User: The target is a glutaredoxin domain-containing protein from a Dehalococcoidia bacterium, and the binder is a nanobody, a single antibody domain of 116 residues. Which surface of the target does the nanobody cover, and what holds it there at the start?
Target sequence: MPESVILYTVPHCGTCDRARAGLTDEGIDFEERNIMTRRDWFNEAAGYSISVPVILRGQKVQIGWGRSMGCLFQ
Starting nanobody sequence: EVQLVESGGGQVETGGSLRLSCQASGSISSFLAIAWFRQRPGKEREFVATITRNYGRITYGSSVKGRFTISRDNAKSTVYLQMNSLKPEDTAVYYCYAITPTSQSWGQGTQVTVSS

Structure prediction before any mutation:
């Protein structure tokens, strides 16, 4: 059974682009949430971090990608 | 709308400690995230530490992990940064930053100077 995965992003963020590519390369299905388009998504992401990407994998939370925390909320 | 005021900066010798405070103009219980950033002379503002509304979600920048501790006191509407084992590289203006459901705000900054 595939685990639910959510990726929070902003436009024009290189770290978010790398996270998207990395999840795709791993064969992981995910729902992308552009936090600049919906306030509820913005507030969800802000509860975890001051930056994106934020990746939820079941109960696990990942902030950033690789060694980068990513981009501050705009 | 929300005002943030940093204090506790000053001059300290290498290896010393300082405790910074960030006091908000209103209750911080509704804030989504509160963070410390710093700006060294001639450099971009860089992330130091954050504490988010989801209890226990605390993150540190790699250069300060193990030396700095962020905490909050909701009754005093204040967030703290305890800085230990200070190095000259920690010399910077330290800024408080907050995200509320409706806004983002920066404080005015407090200078920390670490001498050799």
């Amino acid at each position: 059974m595939p685990e639910s995965v959510i990726l929070y992003t902003v436009p024009h963020c290189g770290t978010c682009d790398r996270a998207r590519a990395g999840l795709t390369d791993e064969g992981i299905d995910f729902e992308e949430r552009n936090i600049m388009t919906r306030r509820d998504w913005f507030n969800e992401a802000a509860g975890y971090s001051i930056s994106v990407p934020v990746i939820l994998r079941g109960q696990k939370v990942q902030i950033g990608w690789g060694r980068s925390m990513g981009c501050l909320f705009q | 709308e929300v005002q943030l005021v940093e204090s506790g900066g000053g001059q300290v010798e290498t290896g010393g400690s300082l405790r910074l405070s960030c006091q908000a103009s209103g209750s911080i219980s509704s804030f989504l995230a509160i963070a410390w950033f710093r700006q060294r002379p001639g450099k971009e503002r860089e992330f130091v530490a954050t504490i988010t509304r989801n209890y226990g979600r605390i993150t540190y920048g790699s250069s300060v992990k193990g030396r700095f501790t962020i905490s909050r006191d909701n009754a005093k509407s204040t967030v703290y940064l305890q800085m230990n084992s200070l190095k000259p590289e920690d010399t910077a203006v330290y800024y408080c930053y907050a995200i509320t459901p409706t806004s983002q705000s920066w404080g005015q900054g407090t200078q920390v100077t670490v001498s050799s």

Reply: It covers a largely greasy patch. On the target, Phe42, Asn43, Ala46, Gly47 and Tyr48 lie on a helix, Ser49 and Ile50 follow in a loop, and Met69, Leu72 and Phe73 come from another loop. Arg39 adds a positive charge at the edge. Numbers simply count along each chain as shown, not by an antibody scheme.

In the nanobody, Leu32 and Ala35 of CDR1, the framework residues Phe37 and Phe47, and Ile99 of CDR3 supply nonpolar contacts. In CDR2, the side chains of Thr52 and Asn54 hydrogen-bond to the backbone of the target's Gly47. Both the structures and the verdicts on binding here come from computer prediction; nobody has measured them.

User: Take a first mutant with two mutations: isoleucine in place of Arg57 and isoleucine in place of Pro101. How does it compare with the starting design?

Reply: It is favored by the calculation, so it becomes the incumbent. Arg57, in CDR2, makes only slight contact with the target's Tyr48 and Val61, whereas Ile57 sits firmly against Tyr48. In CDR3, the backbone of Pro101 hydrogen-bonds to the target's Arg39; Ile101 instead lies against Arg39 with its side chain. A nonpolar side chain probably suits the ring of Tyr48 better than a charged one does, but the two mutations arrive together, so their shares of the gain can't be separated.

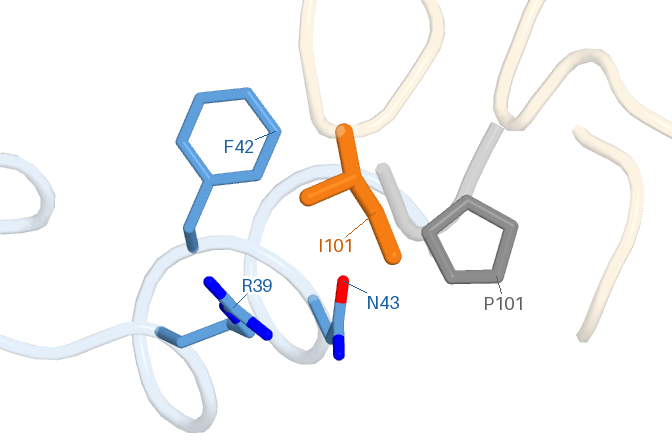
Isoleucine in place of the binder's Pro101 (old side chain gray, new one orange), near Arg39, Phe42 and Asn43 of the target (blue). These views use one predicted model apiece and draw its polar contacts as dashes; a bond that most other predictions lack is treated as absent in the text.

User: Next, proline in place of Thr52 together with methionine in place of Tyr55. Both positions are in CDR2.

Reply: Predicted binding is much weaker, and the incumbent stays. Thr52 hydrogen-bonds through its side chain to the backbone of the target's Gly47 and also touches Gly47, Tyr48 and Ser49. Tyr55 rests on Gly47 and Tyr48. For the mutant, the prediction settles on no reliable arrangement, so there are no new contacts to interpret. Proline's side chain can't form a hydrogen bond, which may be part of the problem, though the pair doesn't show how much methionine contributes.

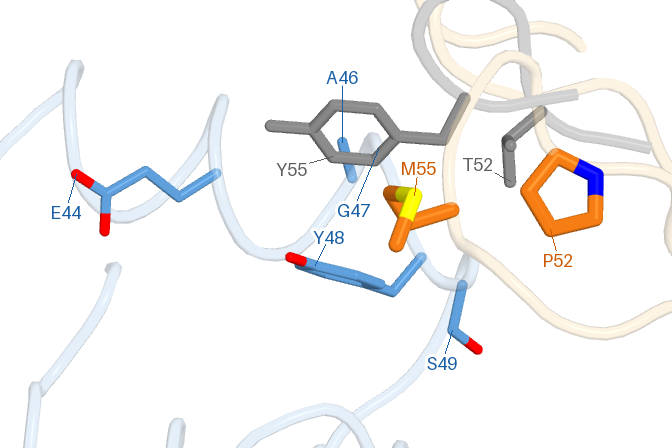
Proline in place of Thr52 and methionine in place of Tyr55, near Glu44, Ala46, Gly47, Tyr48 and Ser49 of the target.

User: What about asparagine in place of Leu32, in CDR1, with methionine in place of Tyr97, in CDR3?

Reply: This mutant is strongly disfavored by the calculation, and the incumbent is unchanged. Leu32 nestles against the target's Phe42 and Ala46, while Tyr97 covers Ile50 and Leu72. No dependable binding arrangement is predicted once both are replaced. Asparagine is polar, so it is likely a poor match for the nonpolar surface that Leu32 faces. The result belongs to the pair, however, and can't be pinned on either mutation.

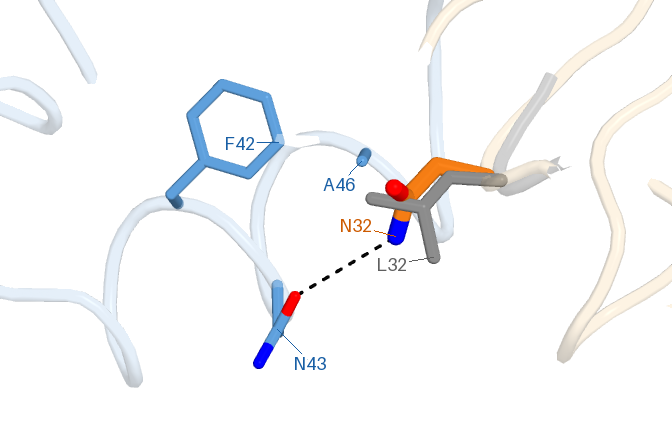
Asparagine in place of Leu32, near Phe42, Asn43 and Ala46 of the target.

User: Now a single mutation in CDR2: arginine in place of Asn54.

Reply: Predicted binding is stronger, and this mutant becomes the incumbent. The contacts give little reason for it. In the previous incumbent, Asn54 makes only light contact with the target's Asn43 and Gly47, and Arg54 makes only light contact with Gly47. Elsewhere, the binder's Ile99 now reaches the target's Ile50. Because the mutation is tested alone, the predicted gain is attributable to it, but its cause remains open.

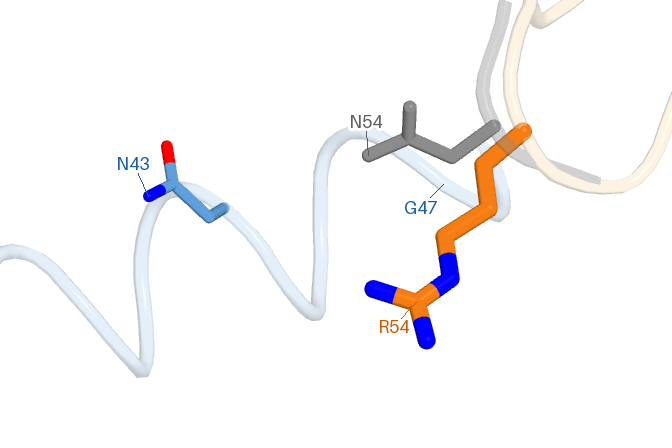
Arginine in place of Asn54, near Asn43 and Gly47 of the target.

User: Suppose glutamine replaces Leu32 and proline replaces Ile57 in the same mutant.

Reply: The calculation turns heavily against it, so the arginine-54 design remains the incumbent. Leu32 contacts the target's Phe42 and Ala46, and Ile57 contacts Tyr48. With both gone, the predicted pose is no longer reliable. As with asparagine, glutamine would put a polar group where the target is mostly nonpolar, a plausible reason for some of the loss. Proline's part can't be isolated here.

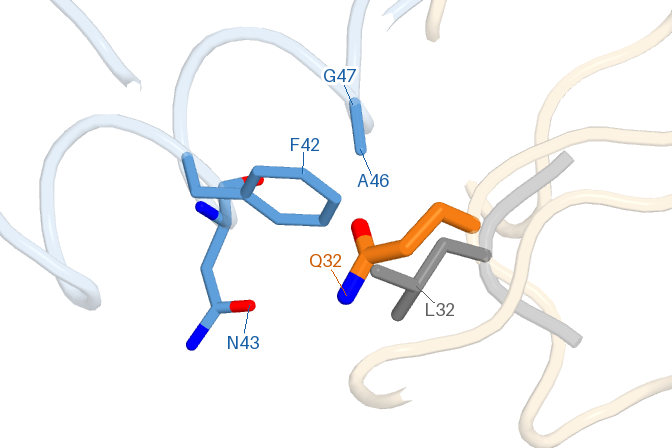
Glutamine in place of Leu32, laid onto the earlier design's pose, near Phe42, Asn43, Ala46 and Gly47 of the target.

User: Staying at position 57, what does tryptophan in place of Ile57 do on its own?

Reply: Predicted binding is much weaker, and the incumbent holds. Ile57 lies against the target's Tyr48; for the tryptophan mutant, no trustworthy pose emerges. Tryptophan is also largely nonpolar, so greasiness alone is evidently not enough at this position. Its much greater bulk is a likely reason, though without a reliable pose that remains an inference.

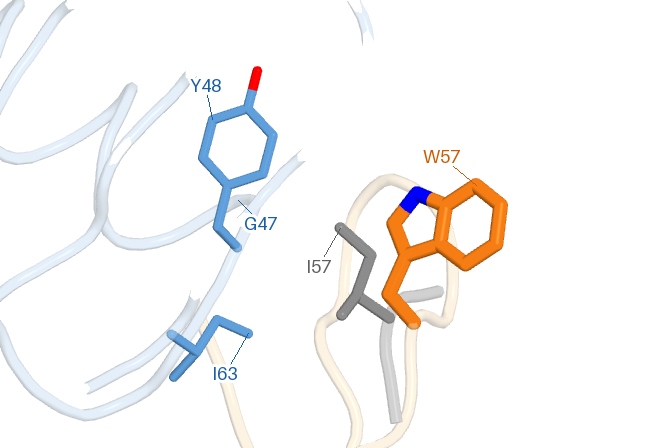
Tryptophan in place of Ile57, laid onto the earlier design's pose, near Gly47, Tyr48 and Ile63 of the target.

User: Then leucine in place of Tyr55, along with tryptophan in place of Ile101?

Reply: The calculation sees essentially no difference, so the incumbent is kept. Leu55 touches the same target residues as Tyr55, Gly47 and Tyr48. In CDR3, Ile101 lies against Arg39, and Trp101 covers both Arg39 and Asn43. That extra contact brings no predicted net benefit. The pair as a whole is tolerated, but a small gain from one mutation could be hiding a small loss from the other.

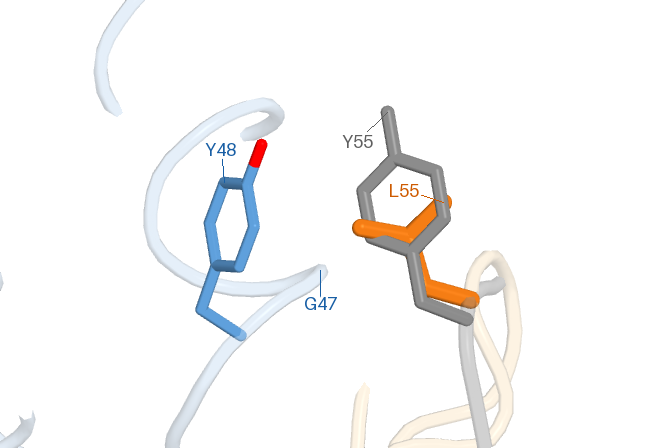
Leucine in place of Tyr55, near Gly47 and Tyr48 of the target.

User: Consider glycine in place of Ala35, in CDR1, combined with glutamine in place of Tyr55.

Reply: This one is strongly disfavored by the calculation, and the incumbent stays. Ala35 is small but touches the target's Ile50, and Tyr55 covers Gly47 and Tyr48. The mutant has no predicted pose worth trusting. Glycine removes the methyl group that alanine offers, and glutamine swaps an aromatic ring for a polar chain. Either could hurt, and this mutant alone doesn't tell them apart.

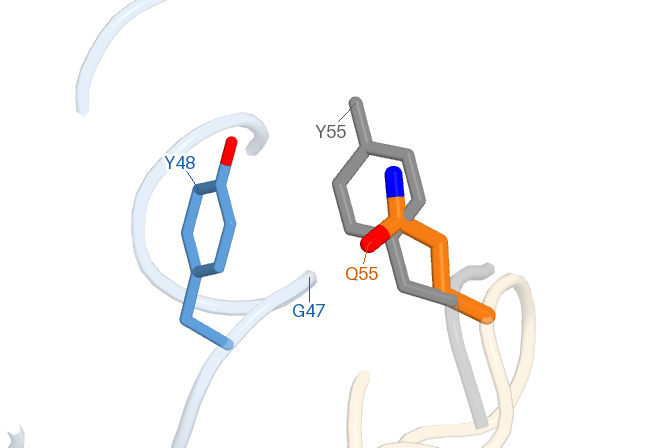
Glutamine in place of Tyr55, laid onto the earlier design's pose, near Gly47 and Tyr48 of the target.

User: What if leucine replaces Thr52 while methionine replaces Tyr55?

Reply: Predicted binding is again far weaker, with no change of incumbent. Thr52's side chain holds the backbone of the target's Gly47 by a hydrogen bond, and the prediction offers no reliable pose without it. Leucine is nonpolar and can't replace that bond, a reason that would also fit proline at this position. Methionine 55 is present in both mutants, though, so its share of the blame is unresolved.

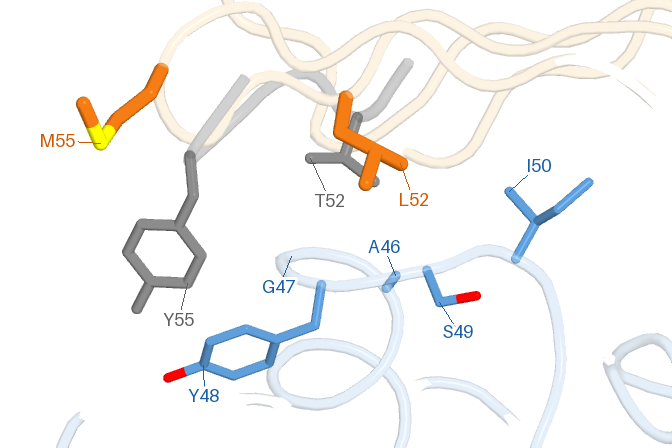
Leucine in place of Thr52 and methionine in place of Tyr55, near Ala46, Gly47, Tyr48, Ser49 and Ile50 of the target.

User: Position 55 once more: isoleucine in place of Tyr55, with methionine in place of Thr100 in CDR3.

Reply: The calculation strongly disfavors the pair, and the incumbent survives. Here the contacts don't show why. Ile55 still rests on the target's Gly47 and Tyr48, as Tyr55 does, and residue 100 grazes Phe42 both before and after the change. Keeping the same neighbors clearly doesn't guarantee the same predicted strength. Which mutation does the damage is unknown.

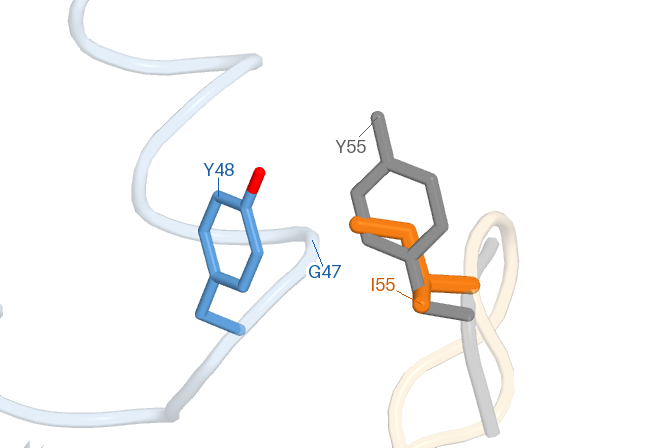
Isoleucine in place of Tyr55, near Gly47 and Tyr48 of the target.

User: And glutamine in place of Tyr55 with nothing else altered?

Reply: Predicted binding is much weaker, so the incumbent remains. This isolates the mutation: glutamine at 55 is enough for a large predicted loss, with or without glycine at 35. Gln55 still touches the target's Gly47 and Tyr48, so the list of contacts doesn't reveal the cause. A plausible one is polarity, since glutamine is a poorer partner than tyrosine for an aromatic ring such as Tyr48.

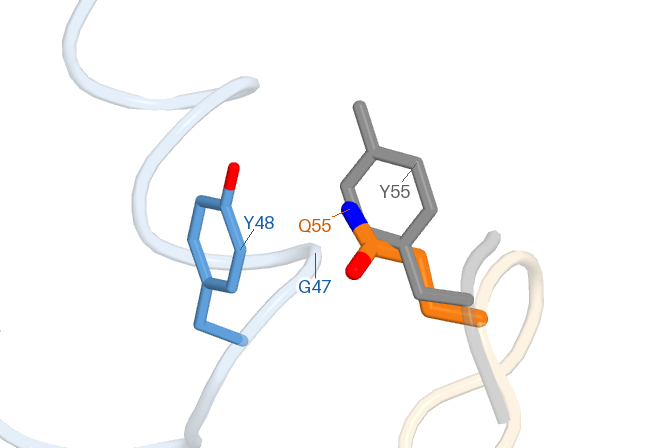
Glutamine in place of Tyr55 as a single mutation, near Gly47 and Tyr48 of the target.

User: Move to CDR3: histidine in place of Ile99.

Reply: This mutation is disfavored by the calculation, though less severely, and the incumbent stays. Ile99 sits against the target's Ile50 and Phe73. His99 keeps Phe73 and adds Phe42 but gives up Ile50, and the binder's Ala35 loses Ile50 as well. The side chain of the binder's Gln104 gains a hydrogen bond to the backbone of Phe73, evidently without making up the difference. Histidine is more polar than isoleucine, which probably suits this greasy pocket less.

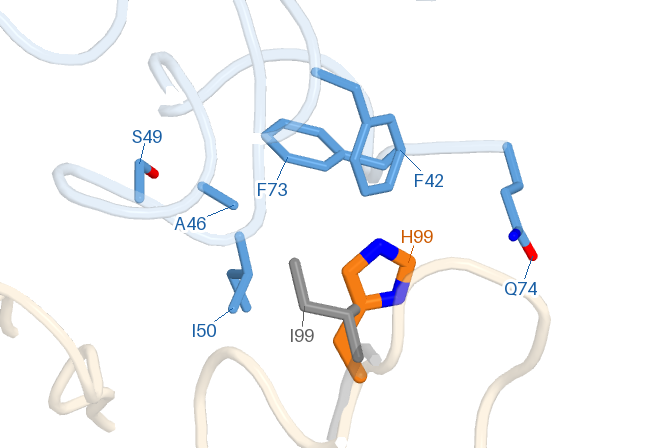
Histidine in place of Ile99, near Phe42, Ala46, Ser49, Ile50, Phe73 and Gln74 of the target.

User: Beside it, how does valine in place of Thr100 fare?

Reply: Predicted binding is weaker, and the incumbent is retained. Both Thr100 and Val100 only graze the target's Phe42, so the contacts offer no explanation. Valine is close to threonine in size but lacks its hydroxyl group; that may matter, though nothing in the interface shows how. A residue with little direct contact can still affect the prediction.

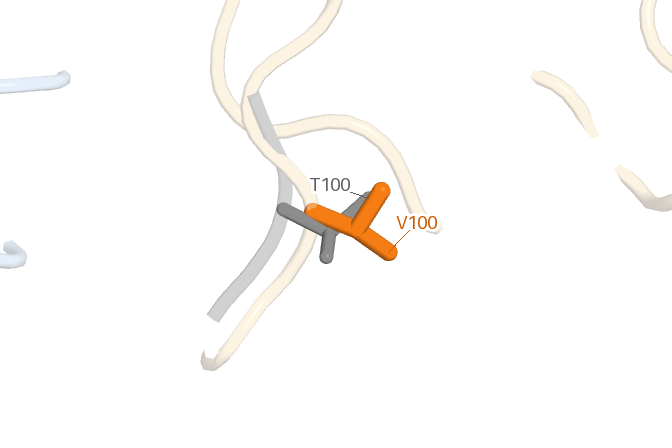
Valine in place of Thr100, with no target residue close enough to be drawn.

User: Could larger and smaller greasy groups trade places, with phenylalanine in place of Leu32 and leucine in place of Tyr97?

Reply: The calculation disfavors this pair, and the incumbent stands. Phe32 gains ground, touching the target's Phe42, Ala46, Ile50 and Phe73. Leu97, however, has no lasting contact, whereas Tyr97 covers Ile50 and Leu72. Around them, Ala35 loses Ile50, Phe37 loses Leu72 and Ile99 loses Phe73, while Ile101 picks up Phe42 and a backbone hydrogen bond to Gln74. The new contacts apparently don't repay the lost ones, but the two mutations can't be judged separately.

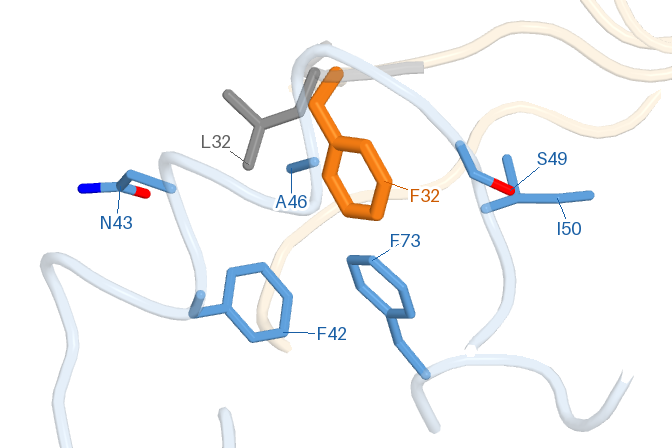
Phenylalanine in place of Leu32, near Phe42, Asn43, Ala46, Ser49, Ile50 and Phe73 of the target.

User: Asparagine is polar, like threonine. Does asparagine in place of Thr52 work as a single mutation?

Reply: No, predicted binding is much weaker, and the incumbent is unchanged. Thr52 combines a side-chain hydrogen bond to the backbone of the target's Gly47 with contacts to Gly47, Tyr48 and Ser49. The asparagine mutant yields no reliable pose. Since asparagine can also hydrogen-bond, that ability alone is not sufficient here. Threonine's particular mix of a hydroxyl and a methyl group seems to matter.

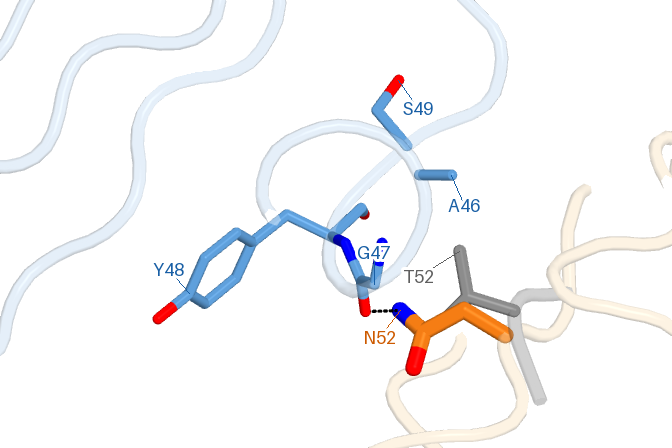
Asparagine in place of Thr52, near Ala46, Gly47, Tyr48 and Ser49 of the target.

User: Now leucine in place of Ala33, in CDR1, with phenylalanine in place of Tyr97.

Reply: The pair is favored by the calculation and becomes the incumbent. Ala33 only skims the target's Ala46, Ser49 and Ile50, while Leu33 sits squarely on Ala46 and Ile50. Phe97 keeps Ile50 and exchanges Leu72 for Gln74, and the binder's Phe47 takes up Leu72. The backbone of Ile101 also gains a hydrogen bond to Asn43. Some contacts disappear, including Ala35 with Ile50. Leucine's larger nonpolar side chain likely helps fill the space at Ile50, but the credit belongs to the pair.

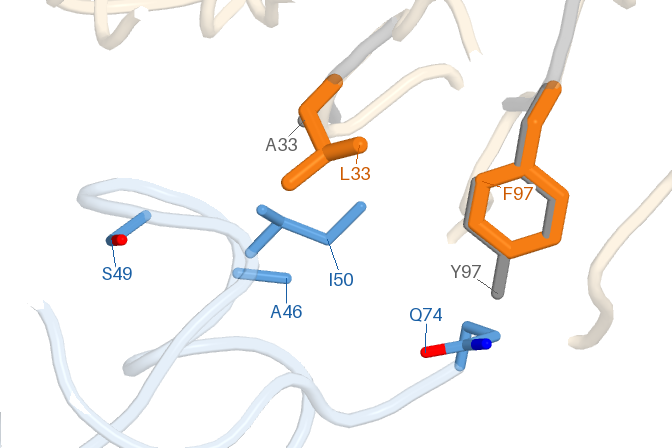
Leucine in place of Ala33 and phenylalanine in place of Tyr97, with the old binder laid onto the new pose, near Ala46, Ser49, Ile50 and Gln74 of the target.

User: Which design is best overall, and how far is it from the start?

Reply: The best is this incumbent, which carries five mutations: leucine at 33, arginine at 54, isoleucine at 57, phenylalanine at 97 and isoleucine at 101. Its predicted binding is far stronger than the starting design's, and its modelled interface is a confident one.
Final nanobody sequence: EVQLVESGGGQVETGGSLRLSCQASGSISSFLLIAWFRQRPGKEREFVATITRRYGIITYGSSVKGRFTISRDNAKSTVYLQMNSLKPEDTAVYYCFAITITSQSWGQGTQVTVSS

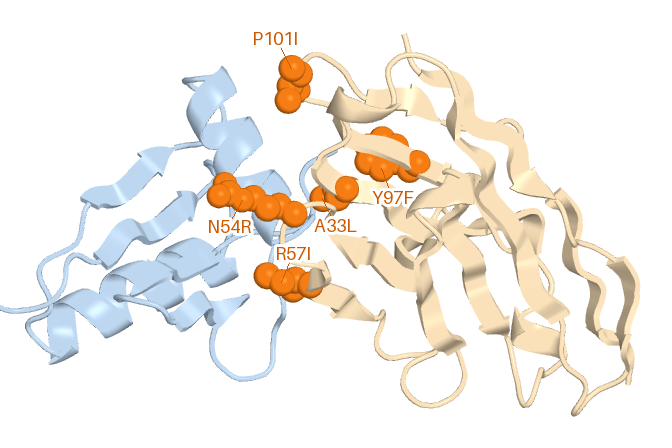
The whole final complex, with the target in pale blue, the binder in pale orange and the side chains that differ from the start as orange spheres.

User: So what does this target want from a binder?

Reply: The predictions favor a nonpolar core with one well-placed polar contact. Around the target's Ala46 and Ile50, they favor leucine at 33 and an aromatic residue at 97, ideally phenylalanine, although both entered together. Leucine suits 32, facing Asn43 and Ala46; asparagine, glutamine and phenylalanine there all appear in losing pairs. Isoleucine at 99 fits beside Phe42 and Ala46 better than histidine.

Against Tyr48, the predictions favor isoleucine at 57, not tryptophan, and tyrosine at 55. Leucine at 55 is tolerated alongside tryptophan at 101, but glutamine is clearly disfavored. Threonine should stay at 52, where its side chain holds the backbone of Gly47; asparagine fails there alone, and proline and leucine fail in pairs.

Two preferences lack an explanation in the contacts: arginine at 54, and threonine rather than valine at 100. Phe37, Phe47, Thr50, Thr59 and Gln104 also touch the target, but no mutant tests them, so keeping them is the cautious choice. Above all, the predictions advise against putting polar groups on the greasy patch, adding bulk at 57 or disturbing Thr52.